# Fitting an antibody to the aromatic loop of colicin type 7

This site on colicin type 7 (Cja) poses two chemical problems at once. A loop rich in tryptophan, proline and other nonpolar residues offers greasy surface and exposed backbone. Beside it lies a polar patch of serines, a histidine and charges of both signs. A binder has to cover the first while replacing the hydrogen bonds that water provides to the second.

Target: MATVQAWAPPLFWGPWVDLMGHTGSSNVYTVSFETESETPSSFDVEIEFATETHTQNIYTQGPGNYQIMGSGAGTDRIRFKSHSIGQVIKVEF

Starting antibody Fv: VH: QVQLVESGGGVVRPGRSLRLSCAASGFTIIDYIMNWVRQAPGKGLEWVAYIIDKSSYTYYRDSVKGRFTISRDDSKNTLYLQMNSLRTEDTAVYYCARRDVLDPDEDFDDKLGDVWGLGTTVTVSS VL: DIVMTQSPLSLSVTPGEPASISCRSSQSLSDGPDYNFLDWYLQKPGHSPQLLIYLGSYRASGVPDRFSGSGSGTEYTLKISRVEAEDVGVYYCMQIVRPPWTFGQGTKLEIK

Predicted starting complex, target first:
């Protein structure tokens, strides 16, 4: 289990963060999102797969566990967009 | 042609309701942050509410929260503002506005645009 | 709510001369690396508002390069290097770092 932090800016996409320690092999894997602030905790997620140009989007209402459809070997990367205020997302994978 | 056209304004007494519509053409509203912004006669701009692209998360200024509801009908490509329990201080021209969602992987200059309608006038008077 | 304060509230400029409008916020509009969550709008007489500058310093689509924005934290400036007749109207700053999004009170620009 690895952990990274990512910034979710207000209403636009934040920078990409590498999911270091996960090597995709076209396997489904789970990510867990938690916020430092109790509220508001609403954001969108985009995942770019290391070996392909397609993405997976999660239009969430808040923290939780989500299944990711891995696309191959390599380090996938993730970014966030907050629905209100800027916040830091703790990602466990 | 990208366009927003508001309708549904009028003259009503306090306590009554109106529903504003904003018909969009030339783009799909679910892909953008959609806003209502109002301007009282002779006054500055005041943001009212937004609805987020895709997720439909909504946010309201405090003075309208609980009275106004922003929504959209994606099949009609139309944004709405349901205004209940209207007050005289709600008197304004109401604009519908589109905001592009930025992607930080792109050069920012000349990337973001906005689209505004011409406005629809709401007058609340006794 | 974040209060946005513009100055001056009115200015009269000779065509071809520069103009400068200030916007001060009650809280920092900076968040994340190199981002300032402050927009500038122009409302020409009888028209809807139009975006000029976003994120403090980026020109919106179709905006001439005589318009520039600068600043960080709580202090921001819109500059027009050479005012033209088409630039008349009311200029607003708006913060988008934290809802509710809030505008300054406006700066009316006239030609002298």
């Amino acid at each position: 289990m690895a952990t990274v932090q990512a910034w979710a800016p207000p209403l636009f996409w934040g920078p990409w963060v590498d999911l270091m320690g996960h090597t995709g092999s076209s396997n489904v894997y789970t990510v867990s999102f938690e916020t430092e602030s109790e509220t508001p905790s609403s954001f969108d997620v985009e995942i770019e797969f290391a070996t392909e140009t397609h993405t997976q989007n999660i239009y969430t209402q808040g923290p939780g566990n989500y299944q990711i459809m891995g696309s191959g070997a390599g380090t996938d990367r993730i970014r966030f967009k907050s629905h209100s205020i800027g916040q830091v997302i703790k990602v466990e994978f | 042609q990208v366009q927003l056209v508001e309708s549904g304004g009028g003259v009503v007494r306090p306590g009554r309701s109106l529903r504003l519509s904003c018909a969009a053409s030339g783009f799909t509203i679910i892909d953008y942050i959609m806003n209502w912004v109002r301007q009282a006669p002779g006054k500055g701009l005041e943001w009212v509410a937004y609805i987020i692209d895709k997720s439909s998360y909504t946010y309201y200024r405090d003075s309208v929260k609980g009275r106004f509801t922003i929504s959209r009908d994606d099949s009609k490509n139309t944004l709405y503002l349901q205004m209940n329990s209207l007050r005289t201080e709600d008197t304004a021209v109401y604009y519908c506005a589109r905001r592009d969602v930025l992607d930080p992987d792109e050069d920012f200059d000349d990337k973001l645009g906005d689209v505004w309608g011409l406005g629809t006038t709401v007058t609340v008077s006794s | 709510d974040i209060v946005m304060t513009q100055s001056p509230l009115s200015l009269s400029v000779t065509p071809g001369e520069p103009a400068s409008i200030s916007c001060r916020s009650s809280q920092s509009l900076s968040d994340g690396p190199d981002y300032n969550f402050l927009d500038w709008y122009l409302q020409k007489p009888g028209h809807s508002p139009q975006l000029l500058i976003y994120l403090g310093s980026y020109r919106a689509s179709g905006v001439p390069d005589r318009f520039s924005g600068s600043g960080s934290g709580t202090e921001y400036t819109l500059k027009i290097s050479r005012v033209e007749a088409e630039d008349v109207g009311v200029y607003y700053c708006m913060q988008i770092v934290r809802p509710p999004w809030t505008f300054g009170q406006g700066t009316k620009l006239e030609i002298k």

Nothing here is measured in a lab: both structures and outcomes are computed predictions. Each candidate adds substitutions to the best design so far, called the reference. Numbering is sequential along each chain.

## The heavy chain at target Trp13 and Leu11

The first candidate combines heavy P104E with light G32P+R98Q, and is predicted to bind about as strongly as the reference. Heavy Pro104 rests on target Trp13, whereas glutamate makes a backbone-to-backbone hydrogen bond with it and lies along Phe12, Gly14 and Pro15. Light position 32 still only grazes target Trp7, and light Gln98 keeps arginine's contact with Ile85. The extra contacts bring no clear net gain, so the reference stays.

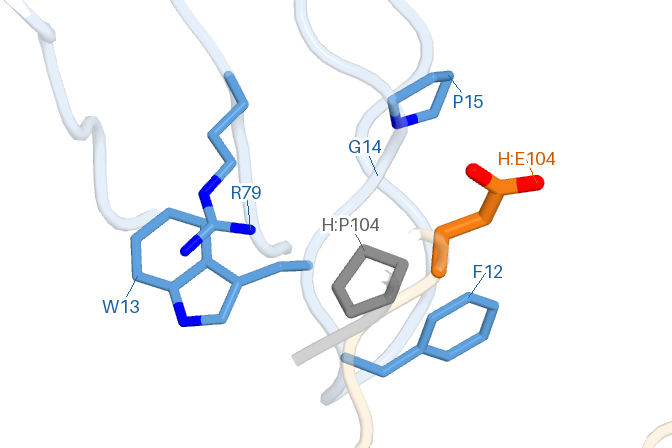
Heavy P104E, with the old side chain in gray, the new one in orange, and target Phe12, Trp13, Gly14, Pro15 and Arg79 in blue. Each close-up shows one of several predicted models, with close polar atoms joined by dashes; the text follows the consensus of the predictions, so the two can differ.

Heavy Y50W+D105S sharply decreases predicted affinity. In the reference, heavy Tyr50 sits against target Leu11 and hydrogen-bonds to the His83 backbone, while heavy Asp105 hydrogen-bonds to target Trp16. Tryptophan is bulkier and lacks tyrosine's hydroxyl, and serine drops a charge. Either could matter, but the candidate has no reliable modelled pose to inspect.

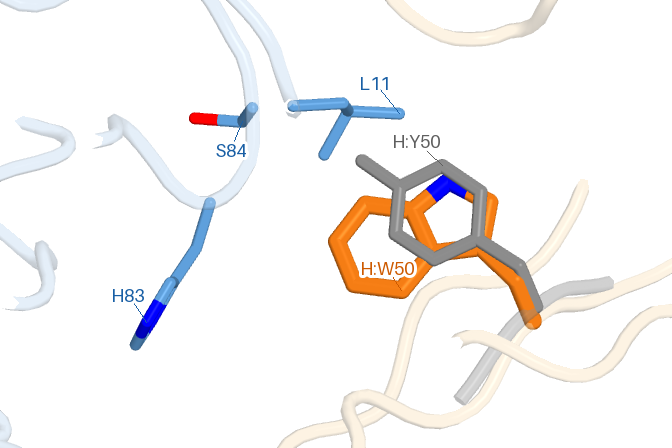
Heavy Y50W laid onto the reference pose, beside target Leu11, His83 and Ser84.

## CDR-H2 and the polar patch

If the binder takes on heavy I52T+K54W, its engagement is expected to improve. Threonine only brushes target Leu11 and His83, where isoleucine pressed against the histidine. Tryptophan takes over lysine's contact with target Tyr59, and its broad ring plausibly suits that aromatic partner better, though the two substitutions are not tested apart. Both enter the reference.

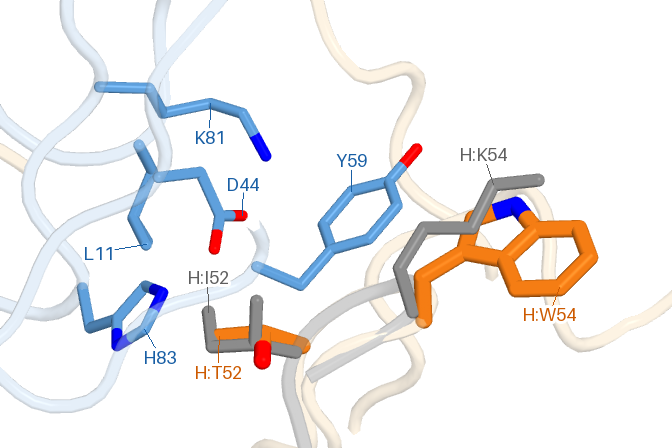
Heavy I52T+K54W with target Leu11, Asp44, Tyr59, Lys81 and His83.

Heavy Y57S+P104E is predicted to make a far better binder. Heavy Tyr57 simply leans on target Ser42 and His83, but the smaller serine hydrogen-bonds to both, and heavy Thr52 and Tyr59 now close against His83. Heavy Glu104 again forms its backbone bond with target Trp13. Since P104E appeared earlier without a net gain, serine may be the main contributor, but the background differs too. Both are carried forward.

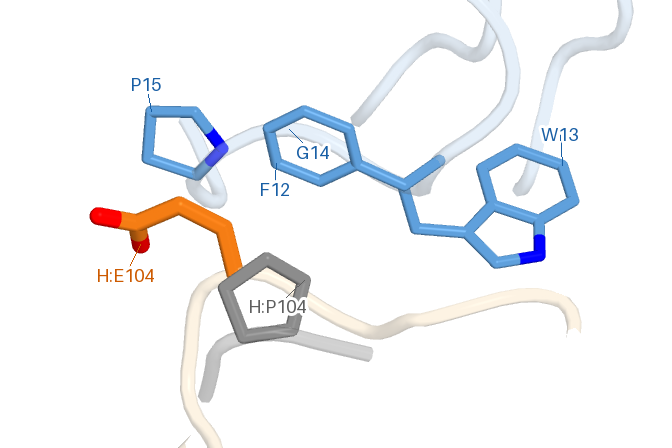
Heavy P104E alongside target Phe12, Trp13, Gly14 and Pro15.

For heavy W54I+S55N+S57N, we'd expect much weaker binding than the reference's. It removes the ring facing target Tyr59 and replaces both heavy Ser55, which hydrogen-bonds to target Asp44 and His83, and the newly gained Ser57. Asparagine is polar but may be too long for that network. With no dependable pose for the candidate, this remains an inference.

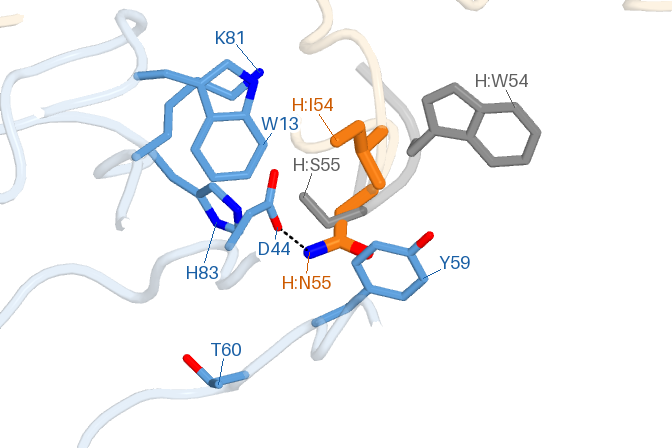
Heavy W54I+S55N near target Asp44, Tyr59, Lys81 and His83.

## Around target Phe12 and His83

The candidate with heavy L102Y and light R98Q is modelled to bind less strongly than the reference. Like leucine, heavy Tyr102 touches target Phe12 and bonds to the Trp13 backbone. Light Gln98 only skims target Ser84 and Ile85, loosening arginine's hold on the latter. R98Q also appeared in a neutral candidate, so the contacts leave the cause unsettled.

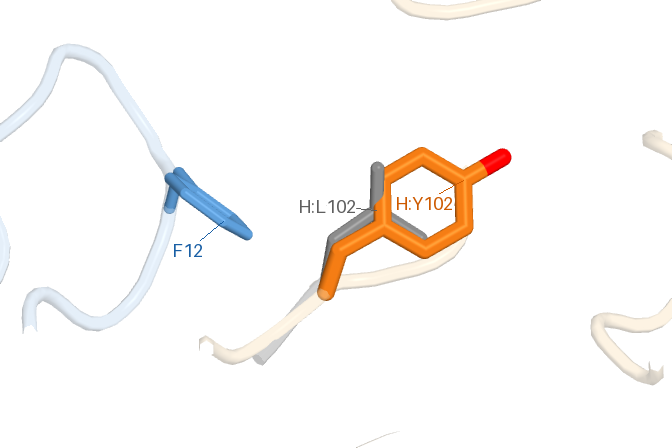
Heavy L102Y next to target Phe12.

Heavy Y50Q+S57L greatly lowers computed affinity. Glutamine removes the aromatic ring against target Leu11, and leucine's side chain cannot reproduce serine's hydrogen bonds to target Ser42 and His83. Both are plausible costs, although the candidate cannot be placed on the target with confidence.

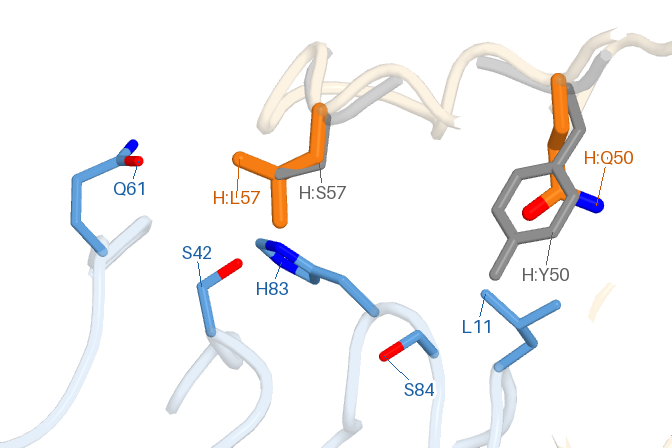
Heavy Y50Q+S57L laid onto the reference pose, near target Leu11, Ser42, Gln61 and His83.

With heavy S55R+Y59I, engagement is predicted to be severely impaired. In the reference, little heavy Ser55 fits among target Asp44, Tyr59 and His83, while the heavy chain's own Tyr59 covers target His83 and Ser84. Arginine could in principle pair with Asp44 but may not fit, and isoleucine offers no flat ring. No trustworthy pose emerges to test either idea.

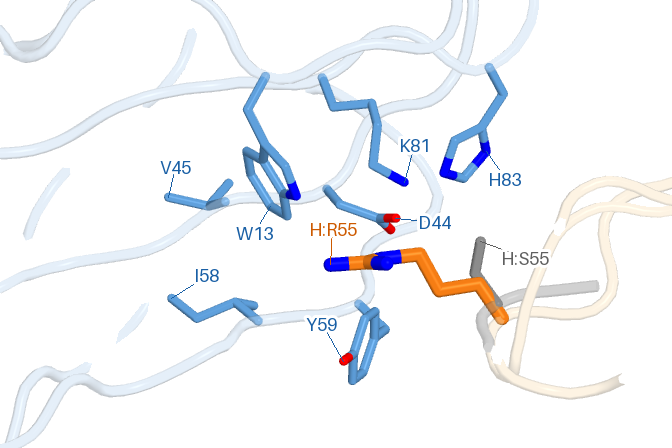
Heavy S55R laid onto the reference pose, among target Trp13, Asp44, Tyr59, Lys81 and His83.

## CDR-L1 and CDR-H2

Light G32P+P33M+I96V is predicted to leave the antibody a better binder. Light Pro32 now settles against target Trp7, and Met33 spans Trp7 and Pro15, while Val96 stays as marginal to target Pro10 as isoleucine was. Light Tyr35 and Phe37 give up Trp7, but light Leu55 gains target Phe12 and heavy Leu102 adds a backbone bond to Leu11. The benefit may come from a broader reseating of the target loop, and all three substitutions join the reference.

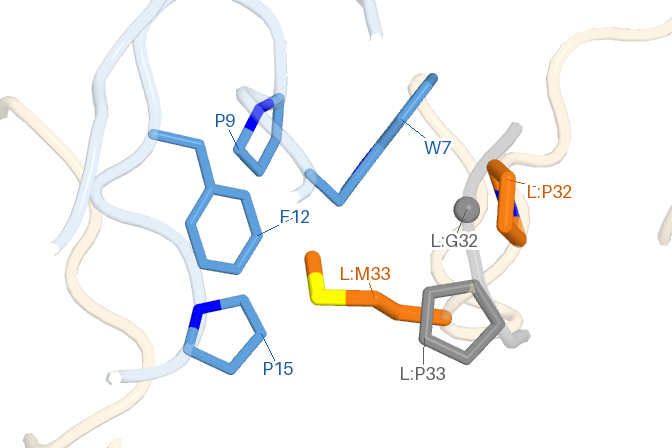
Light G32P+P33M with target Trp7, Pro9, Phe12 and Pro15.

For heavy T52Q+W54L, we'd expect far weaker binding. The new side chains still reach target His83 and Tyr59, respectively, but other contacts suffer. Heavy Ser55 loses its hydrogen bond to target Asp44, and target Leu11 loses both its packing with heavy Tyr50 and its backbone bond with heavy Leu102. New light-chain contacts with Leu11 apparently fail to compensate.

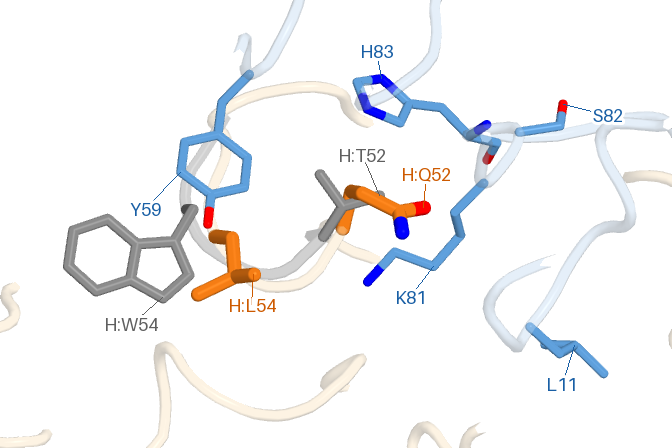
Heavy T52Q+W54L beside target Leu11, Tyr59, Lys81 and His83.

The heavy T52S+S57Y+V101I candidate is computed to bind less strongly than the reference. Heavy Ser52 scarcely reaches target His83, and the restored Tyr57 trades hydrogen bonds for packing against target Ser42, Thr60 and His83. Heavy Ile101 meets target Lys81 as valine did. This fits a preference for serine at heavy 57 without isolating it.

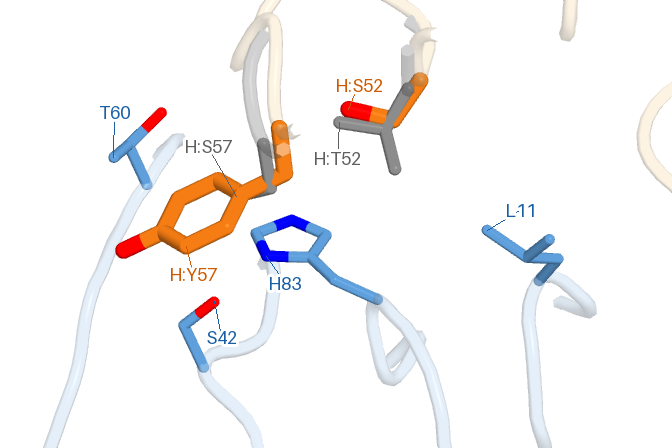
Heavy T52S+S57Y with target Leu11, Ser42, Thr60 and His83.

Heavy Y59R together with light D31F decreases predicted affinity. Arginine gains a hydrogen bond to target Ser84 but leaves His83, and nearby heavy Ser57 loses its hydrogen bonds. Light Phe31 touches target Trp7 and Gly86 but cannot accept the hydrogen bond that aspartate takes from Trp7. The polar losses may outweigh the gains.

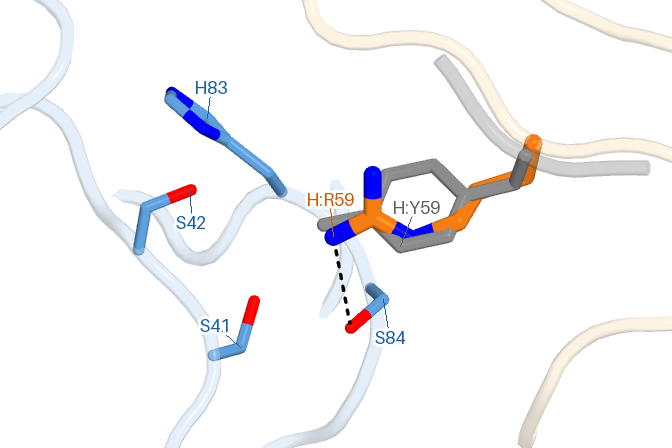
Heavy Y59R near target Ser41, Ser42, His83 and Ser84.

## The aromatic loop and its flanks

If the binder takes on heavy Y50W+D53E and light M33W, its engagement is expected to fall steeply. Each enlarges a contact residue: heavy Tyr50 at target Leu11, heavy Asp53 in a salt bridge with target Lys81, and light Met33 at target Trp7 and Pro15. Crowding is plausible, and Y50W recurs in a large loss, but the pose is too uncertain to assign blame.

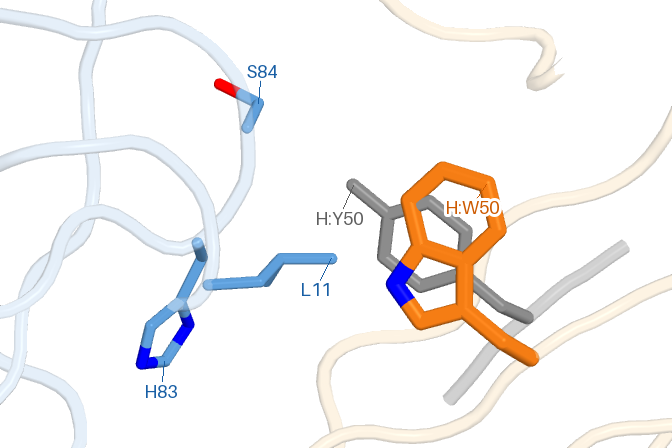
Heavy Y50W with target Leu11, His83 and Ser84.

Heavy W54F+E104R with light V96I is predicted to make a poorer binder. Phenylalanine still meets target Tyr59, and light position 96 remains peripheral. Heavy Arg104 lies along the target loop but lacks the backbone bond to Trp13, and heavy Leu102 loses its own to Leu11. Disturbed backbone pairing is a reasonable explanation.

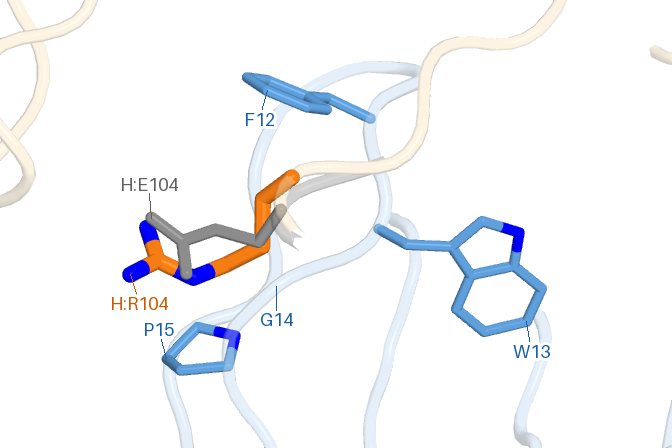
Heavy E104R alongside target Phe12, Trp13, Gly14 and Pro15.

For light D31N+Y35F+R98K, we'd expect binding far below the reference's. Though each substitution is conservative, light Asn31 loses the hydrogen bond to target Trp7, Phe35 no longer holds Phe12, and Lys98 hardly reaches Ile85. Heavy Asp105 also loses a salt bridge with target Arg79, so several modest losses may be adding up.

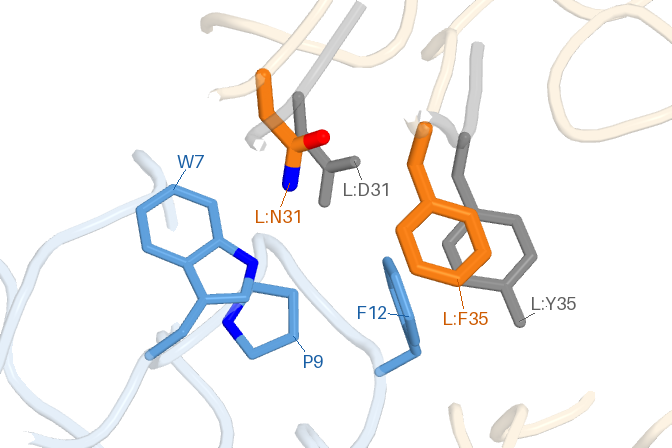
Light D31N+Y35F near target Trp7, Pro9 and Phe12.

## The whole interface

The best design carries heavy I52T+K54W+Y57S+P104E and light G32P+P33M+I96V. Its interface is modelled with confidence, and it is predicted to bind far better than the start.

Final design: VH: QVQLVESGGGVVRPGRSLRLSCAASGFTIIDYIMNWVRQAPGKGLEWVAYITDWSSSTYYRDSVKGRFTISRDDSKNTLYLQMNSLRTEDTAVYYCARRDVLDEDEDFDDKLGDVWGLGTTVTVSS VL: DIVMTQSPLSLSVTPGEPASISCRSSQSLSDPMDYNFLDWYLQKPGHSPQLLIYLGSYRASGVPDRFSGSGSGTEYTLKISRVEAEDVGVYYCMQVVRPPWTFGQGTKLEIK

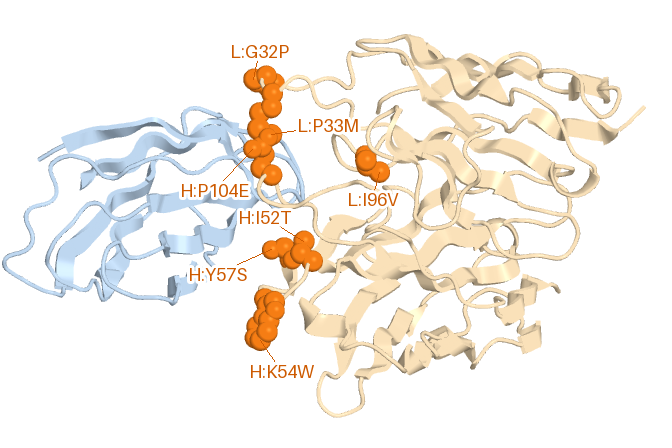
The final complex, with the target in pale blue, the binder in pale orange and the side chains that differ from the start as orange spheres.

Along the target's nonpolar loop, the predictions favor hydrophobic cover backed by hydrogen bonds. Heavy Tyr50 covers target Leu11, light Tyr35 meets Phe12, and light Pro32 and Met33 lie against Trp7, with light Asp31 as its polar partner. Heavy Leu102 and Glu104 pair with the loop's backbone, while light Arg98 lends its long side chain to nearby target Ile85.

At the polar patch, they favor small hydroxyl-bearing residues at heavy 52, 55 and 57, flanked by rings: heavy Trp54 on target Tyr59, and heavy Tyr59 on target His83. Acidic heavy Asp53, Asp103 and Asp105 answer target Lys81 and Arg79.

They argue against enlarging heavy Ser55 or Ser57, replacing heavy Tyr50 or Trp54, disturbing the backbone pairing, or assuming that conservative light-chain swaps are free. Because every candidate changes several residues, these preferences are firmer for the combinations than for any single position.